Target, the helix-turn-helix DNA binding domain protein from Gracegardnervirinae: MDTIEQILELRDKRRPPVADELQEIDDEIAKLVRKALEVDGYSAIELARRLGITRSRVYQLRDRAR

Starting antibody Fv, with heavy (HC) and light (LC) chains each numbered sequentially: VH: QVQLQESGPGLVKPSETLSLTCTVSGGSVSSDGSLWGWIRQPPGKGLEWIGSIEHTGHTHYNPSLKSRVTISVDTSKNQFSLKMNSMTAADTAVYYCARHGDPDDDDDYRPSSEYFEYWGQGTLVTVSS VL: QSALTQPPSVSGAPGQRVAISCTGSSANIGGGYYVHWYQQLPRTAPKLLIYGNSNRPSGVPDRFSGSQSGTSASLVITGLQPEDEADYFCQSYDSSLSEEVFGTGTKVTVL

The predicted pose of the binder on its target:
Amino acid sequence: MDTIEQILELRDKRRPPVADELQEIDDEIAKLVRKALEVDGYSAIELARRLGITRSRVYQLRDRAR
Amino acid sequence: QVQLQESGPGLVKPSETLSLTCTVSGGSVSSDGSLWGWIRQPPGKGLEWIGSIEHTGHTHYNPSLKSRVTISVDTSKNQFSLKMNSMTAADTAVYYCARHGDPDDDDDYRPSSEYFEYWGQGTLVTVSS
Amino acid sequence: QSALTQPPSVSGAPGQRVAISCTGSSANIGGGYYVHWYQQLPRTAPKLLIYGNSNRPSGVPDRFSGSQSGTSASLVITGLQPEDEADYFCQSYDSSLSEEVFGTGTKVTVL
């Protein structure tokens, strides 16, 4: 399963669960965004378009995973 | 502040290749998150995006021009360049280089569109025999 | 074949309000892509005027404002000044064309 597909699956799970589960999902999304950019070599513009977010938000997610 | 300056020939013969260079000062072409673009404007007409290049080297081209356009970066000279093959009279225009706006904190629910924050002065390229 | 259509010209007397429409489609503005605006004074490069639908860069007077609704956007100039006489372009991304697209342009004339 490619990294973008993994991100999309986690995003679909962002129903209103308890707060700890949301943070775990958000942390995993950030890690996969970082992997997509830094390991898998995806374009940030292409990733942003596939995720329906801005290029700015893509970099914010990458930086959250530190 | 980032400043951009186009350089290259003002006259190109039909069927030949245009080669333009944008020299960047006050910032780096390889700066994290940076995106650099080329836009053109025929005299008295509107603006057309040609293409853009990410700091990582990923390129994005206007599909109507893609078959004859190459954008590249020279990090050692702090420049990015436009090469456009098979020029015709319809390609006569002012060519601008630009830096897209920096990433900011944004809403998760907005798709990307990439604005042009800093523009060069533009250079007129005439295609004539 | 313009994805973003603007009126060719608008005019107003000094101090008046003018509005410039940017009409798109579900493939661009209606798909949620931000709208940006540029001012081009005669024989100069375009200058960023509004980004992200409604944000003004530093140095742009607050008499310039932008908004977006549905598949369209609008630039409003209040307190029109002689130096506002210029061409104005909207810009967004079109997902069906896979390109950054500019509007057809509007010449603002100050009477």

All structures and binding effects described here are computed, not measured.

## Mutant 1

HC H100Y + LC Y93K weakens predicted binding. In the parent sequence, HC His100 grazes target Arg55 and LC Tyr93 rests against target Arg49. The mutant cannot be placed reliably. Lysine beside arginine may be repulsive, but neither mutation is tested alone.

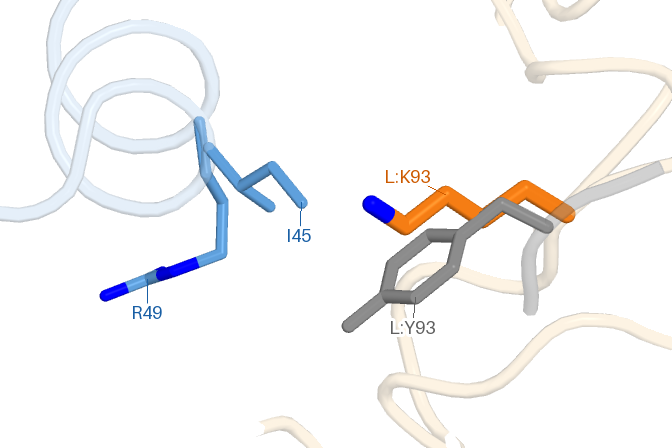
LC Y93K, with the old side chain in gray, the new in orange, and target Ile45 and Arg49 in blue. Throughout, dashed lines are the polar contacts of just the one model drawn; the text goes by what most predictions agree on, which may be fewer bonds.

## Mutant 2

HC E54T + S112N has lower predicted affinity than the parent sequence. HC Glu54 hydrogen-bonds to target Ser43 and the Ala44 backbone, while HC Ser112 pairs backbones with target Ile53. No dependable pose emerges. Threonine may be too short to replace glutamate, although the two effects are not separated.

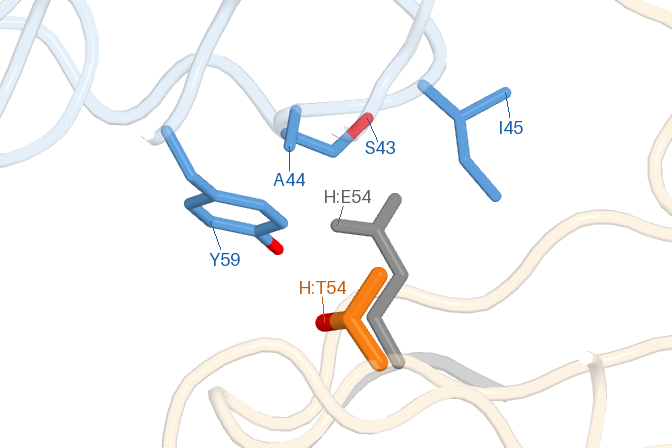
HC E54T with target Ser43, Ala44, Ile45 and Tyr59.

## Mutant 3

Introducing HC D104E leaves predicted affinity about the same. Either acid only brushes target Ser56, which may explain the tolerance, although contacts with target Ile53 and Thr54 are lost elsewhere. The mutation is not kept.

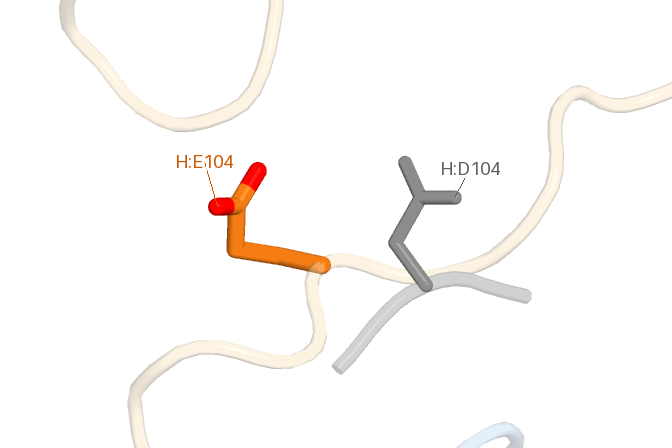
HC D104E, with the old binder overlaid on the new pose and no target residue close enough to draw.

## Mutant 4

With HC D32V in place, modelled binding is worse. HC Asp32 forms a salt bridge with target Arg62 that valine cannot make. This loss is the likely cause, though the mutant's pose is uncertain.

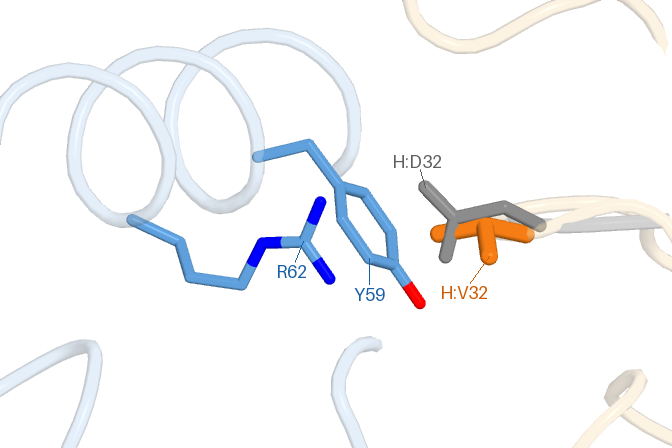
HC D32V with target Tyr59 and Arg62.

## Mutant 5

If HC Y109W + R110Y is introduced, binding is expected to weaken. HC Tyr109 skims target Arg14 and Gly52, and HC Arg110 shares a backbone hydrogen bond with target Thr54. The new rings may disturb this loop, but no reliable pose confirms it.

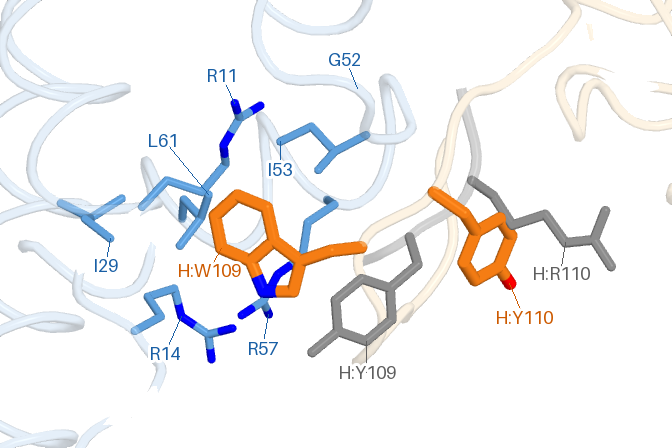
HC Y109W + R110Y with target Arg11, Arg14, Ile29, Gly52, Ile53, Arg57 and Leu61.

## Mutant 6

HC D104W + R110K is predicted to make little difference and is not kept. HC Trp104 gains a backbone hydrogen bond to target Ser56, and HC Lys110 pairs backbones with target Gly52 as well as Thr54. Losing the bond between HC Ser112 and target Ile53 may offset these gains.

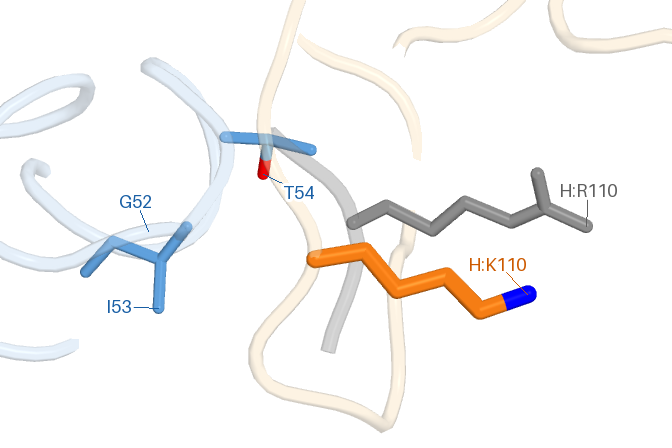
HC R110K with target Gly52, Ile53 and Thr54.

## Mutant 7

HC H58N + P111F weakens computed binding. HC His58 hydrogen-bonds to the target Gly41 backbone and lies against Ser43, whereas HC Pro111 only grazes target Gly52 and Ile53. Without a trustworthy pose, lost histidine contacts cannot be distinguished from an altered loop.

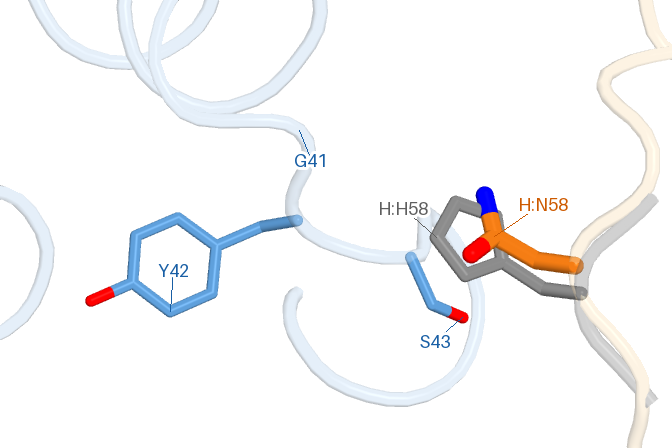
HC H58N with target Gly41, Tyr42 and Ser43.

## Mutant 8

HC G101N + Y109R has higher predicted affinity and becomes the parent sequence. HC Asn101 loses glycine's backbone bond to target Arg55, and HC Arg109 merely brushes target Gly52. The benefit may be indirect: HC Asp102 gains hydrogen bonds to target Thr54 and Ser56, although HC Arg110 and LC Tyr34 lose their Thr54 interactions. Neither mutation can be credited alone.

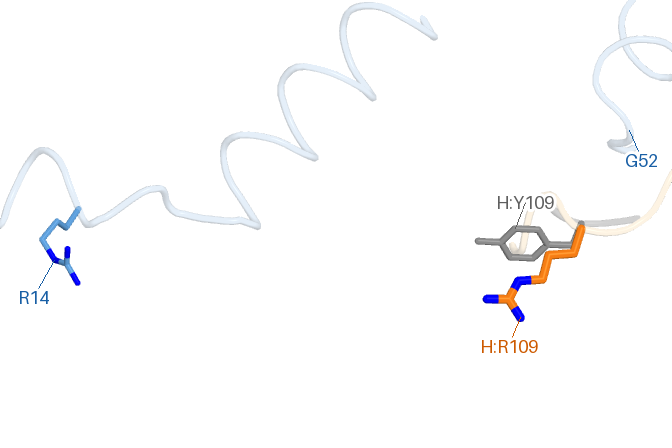
HC Y109R with target Arg14 and Gly52.

## Mutant 9

Introducing HC E54W sharply lowers predicted affinity. Glutamate bonds to target Ser43 and Ala44 and sits against Ile45, whereas the mutant has no dependable pose. Together with mutant 2, this suggests that the site needs glutamate's reach and hydrogen-bond acceptors.

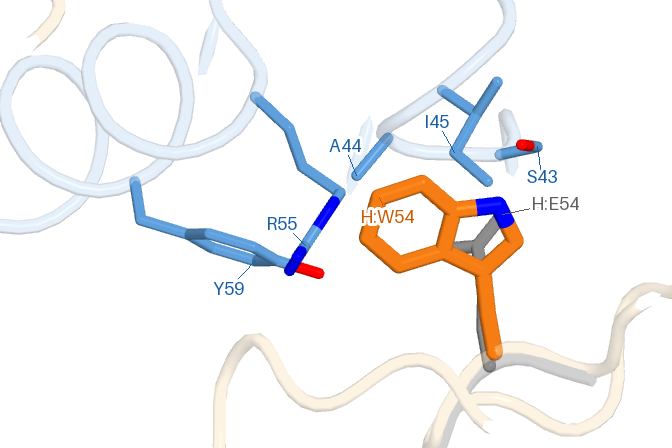
HC E54W overlaid on the parent pose, with target Ser43, Ala44, Ile45, Arg55 and Tyr59.

## Mutant 10

With HC L35I in place, modelled binding is about equal, and the parent sequence stays. Both isomers nestle against target Ile45 and Arg55, so either aliphatic shape appears adequate. Elsewhere, one hydrogen bond to target Thr54 replaces another, and HC His55 loses its packing against target Tyr59.

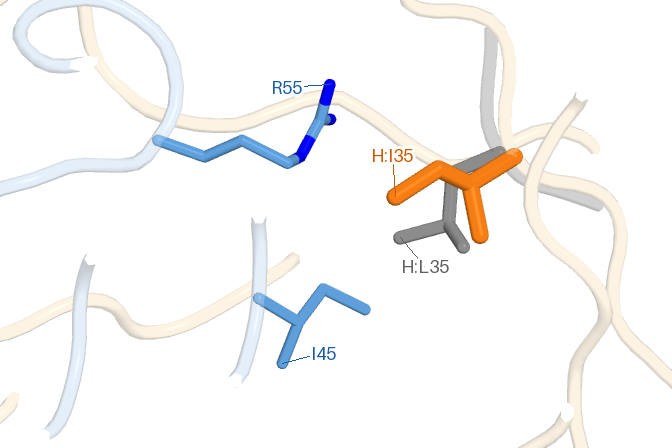
HC L35I with target Ile45 and Arg55.

## Mutant 11

If HC P103Y is introduced, binding is expected to improve, and the mutation is carried forward. Both residues scarcely reach target Thr54. However, HC Asp104 now lies against Thr54 and hydrogen-bonds to it in place of HC Asp102, while HC Asp108 loses its salt bridge to target Arg57. Removing proline may let the loop settle more favorably.

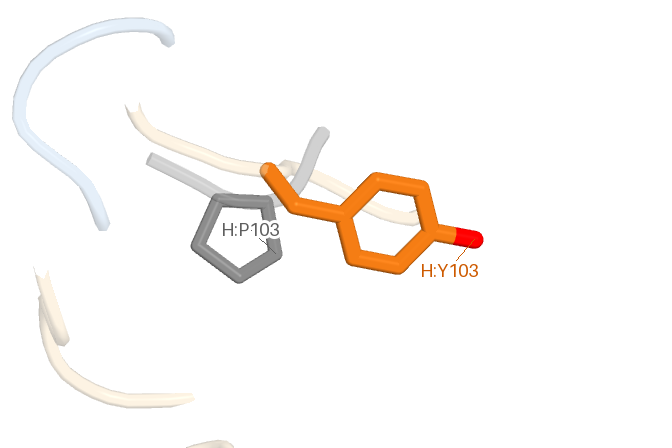
HC P103Y, with no target residue close enough to draw.

## Mutant 12

The prediction for HC E114D is worse than for the parent sequence. Both acids form a salt bridge with target Arg55, but HC Asp102 shifts its packing from target Ser56 to Arg55. The shorter side chain may hold the bridge in a poorer geometry.

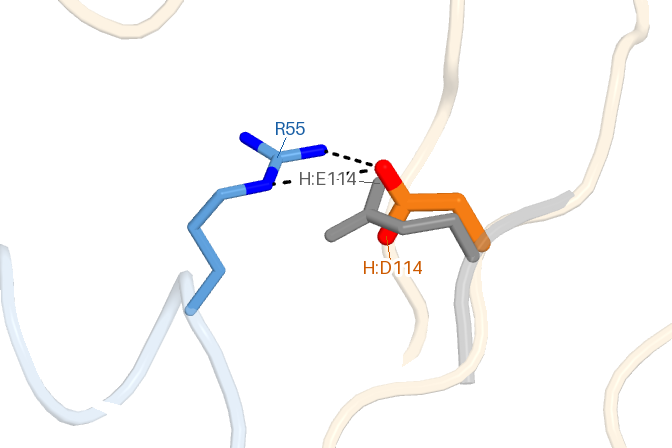
HC E114D with target Arg55.

## Mutant 13

HC D102N weakens predicted binding. Asparagine preserves the contacts with target Ser56 but loses the hydrogen bond to the Arg55 backbone. A carboxylate, with two accepting oxygens, probably suits these consecutive backbone NH groups better than a neutral amide.

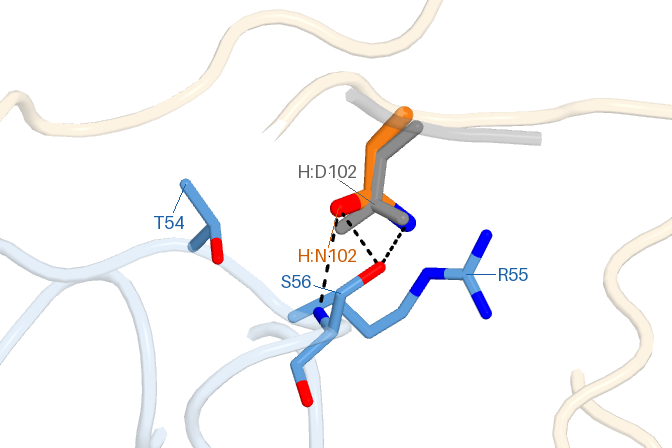
HC D102N with target Thr54, Arg55 and Ser56.

## Mutant 14

HC S112N has higher computed affinity and joins the parent sequence. Asparagine keeps serine's contacts with target Ile53 and Thr54, and adds packing against Arg55 and a hydrogen bond to its backbone, plausibly through longer reach. This points to HC E54T as the liability in mutant 2, although the background differs.

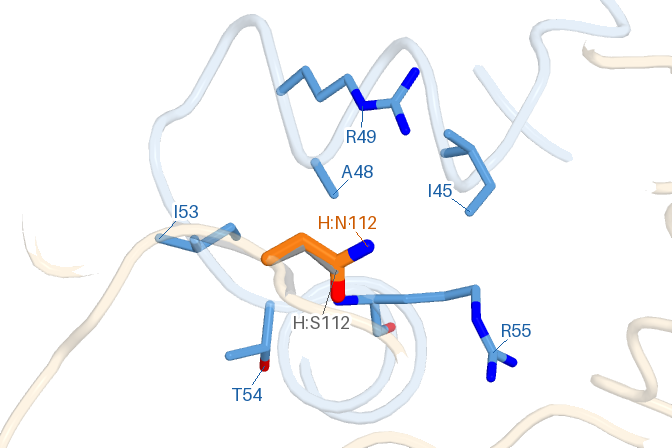
HC S112N with target Ile45, Ala48, Arg49, Ile53, Thr54 and Arg55.

## Mutant 15

Introducing HC D102L greatly lowers predicted affinity. Leucine's side chain cannot reproduce aspartate's hydrogen bonds to target Arg55 and Ser56, and the complex is not reliably modelled. The milder loss with asparagine, which keeps most of those bonds, fits this reading.

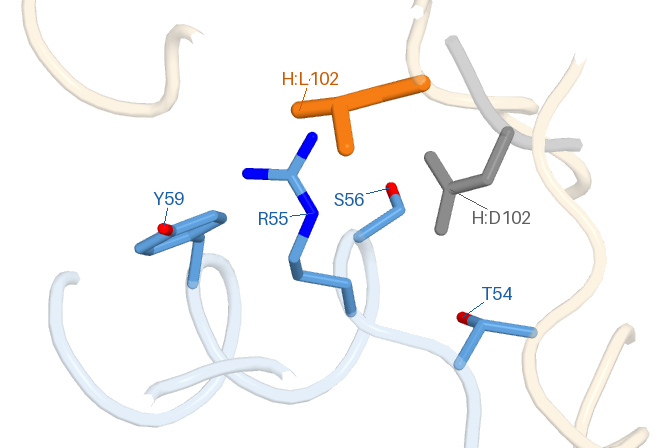
HC D102L with target Thr54, Arg55, Ser56 and Tyr59.

## Mutant 16

With HC P111D in place, modelled binding is far worse. Neither residue makes much contact, but neighboring HC Asn112 loses its backbone bond to target Ile53 and its packing against Thr54. Proline may hold the loop in shape, a role that seems to outweigh relieving the like-charge approach of HC Arg109 to target Arg57.

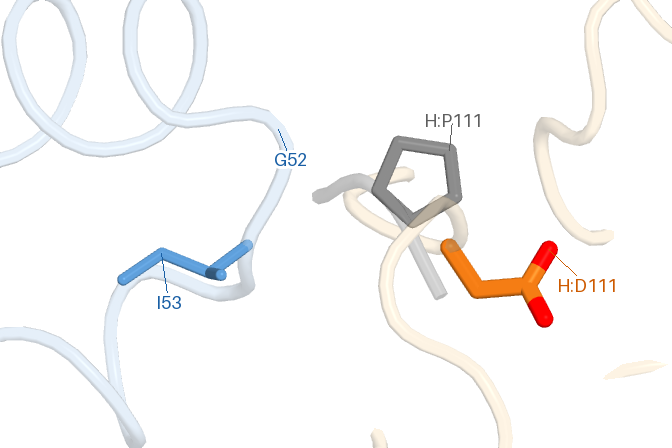
HC P111D with target Gly52 and Ile53.

## Mutant 17

If HC E114K is introduced, binding is expected to weaken severely. Glutamate rests on target Ile45 and forms a salt bridge with Arg55. Lysine presumably turns that attraction into repulsion, and no convincing pose results.

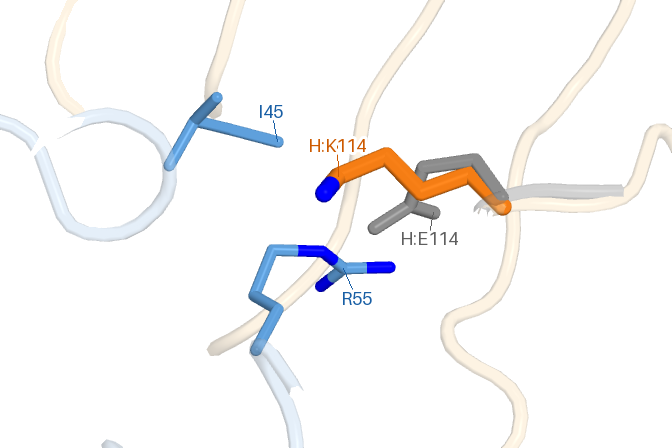
HC E114K overlaid on the parent pose, with target Ile45 and Arg55.

## Mutant 18

The prediction for HC R109W + R110F is far worse than for the parent sequence. HC Trp109 removes the positive charge near target Arg57 and lies against Arg11, Arg14, Ile29 and Ile53. HC Phe110 gains a backbone bond to target Thr54, while HC Asn112 shifts its packing from target Arg55 to Ala48. These mostly favorable-looking contacts do not explain the loss.

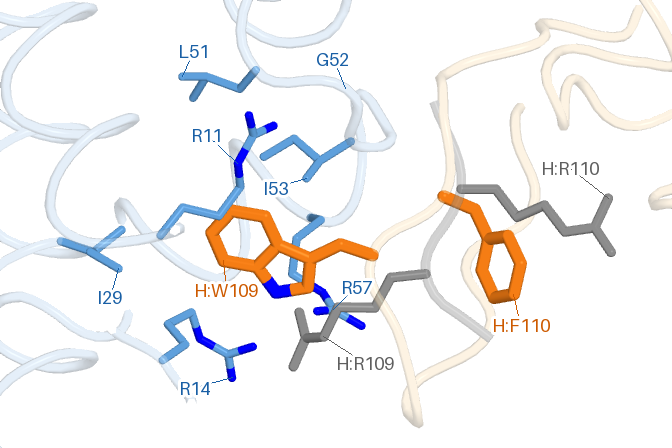
HC R109W + R110F, with the old binder overlaid on the new pose, and target Arg11, Arg14, Ile29, Leu51, Gly52, Ile53 and Arg57.

## Final design

The best design carries HC G101N + P103Y + Y109R + S112N. It is predicted to bind far better than the start, with moderate confidence in the modelled interface.

Final sequence: VH: QVQLQESGPGLVKPSETLSLTCTVSGGSVSSDGSLWGWIRQPPGKGLEWIGSIEHTGHTHYNPSLKSRVTISVDTSKNQFSLKMNSMTAADTAVYYCARHNDYDDDDDRRPNSEYFEYWGQGTLVTVSS VL: QSALTQPPSVSGAPGQRVAISCTGSSANIGGGYYVHWYQQLPRTAPKLLIYGNSNRPSGVPDRFSGSQSGTSASLVITGLQPEDEADYFCQSYDSSLSEEVFGTGTKVTVL

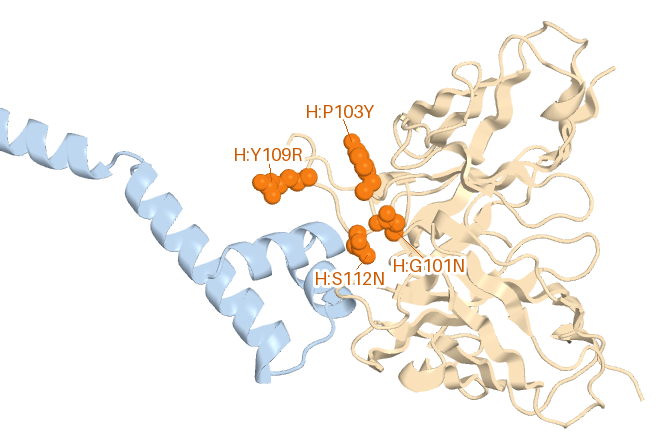
The final complex, with the target in pale blue, the binder in pale orange and the mutated side chains as orange spheres.

## What the predictions favor

The predictions favor acids facing the target's arginines: HC Asp32 at Arg62, HC Glu114 at Arg55 and, though untested, HC Asp106 at Arg57. At HC 114, glutamate is preferred to aspartate. Carboxylates also suit exposed backbone and hydroxyl groups, with HC Glu54 at target Ser43 and Ala44, and HC Asp102 at target Arg55 and Ser56. HC Asn112 supplies an amide along target Ile53 to Arg55, probably positioned by HC Pro111.

Packing comes from leucine or isoleucine at HC 35, against target Ile45 and Arg55. HC His55, His58 and His60 and LC Tyr93 add ring contacts, although none is tested alone. HC 104 appears tolerant in the starting background.

The predictions argue against neutralizing or reversing the key acids, placing aspartate at HC 111, or putting aromatic residues at both HC 109 and 110, even where the model shows added contacts.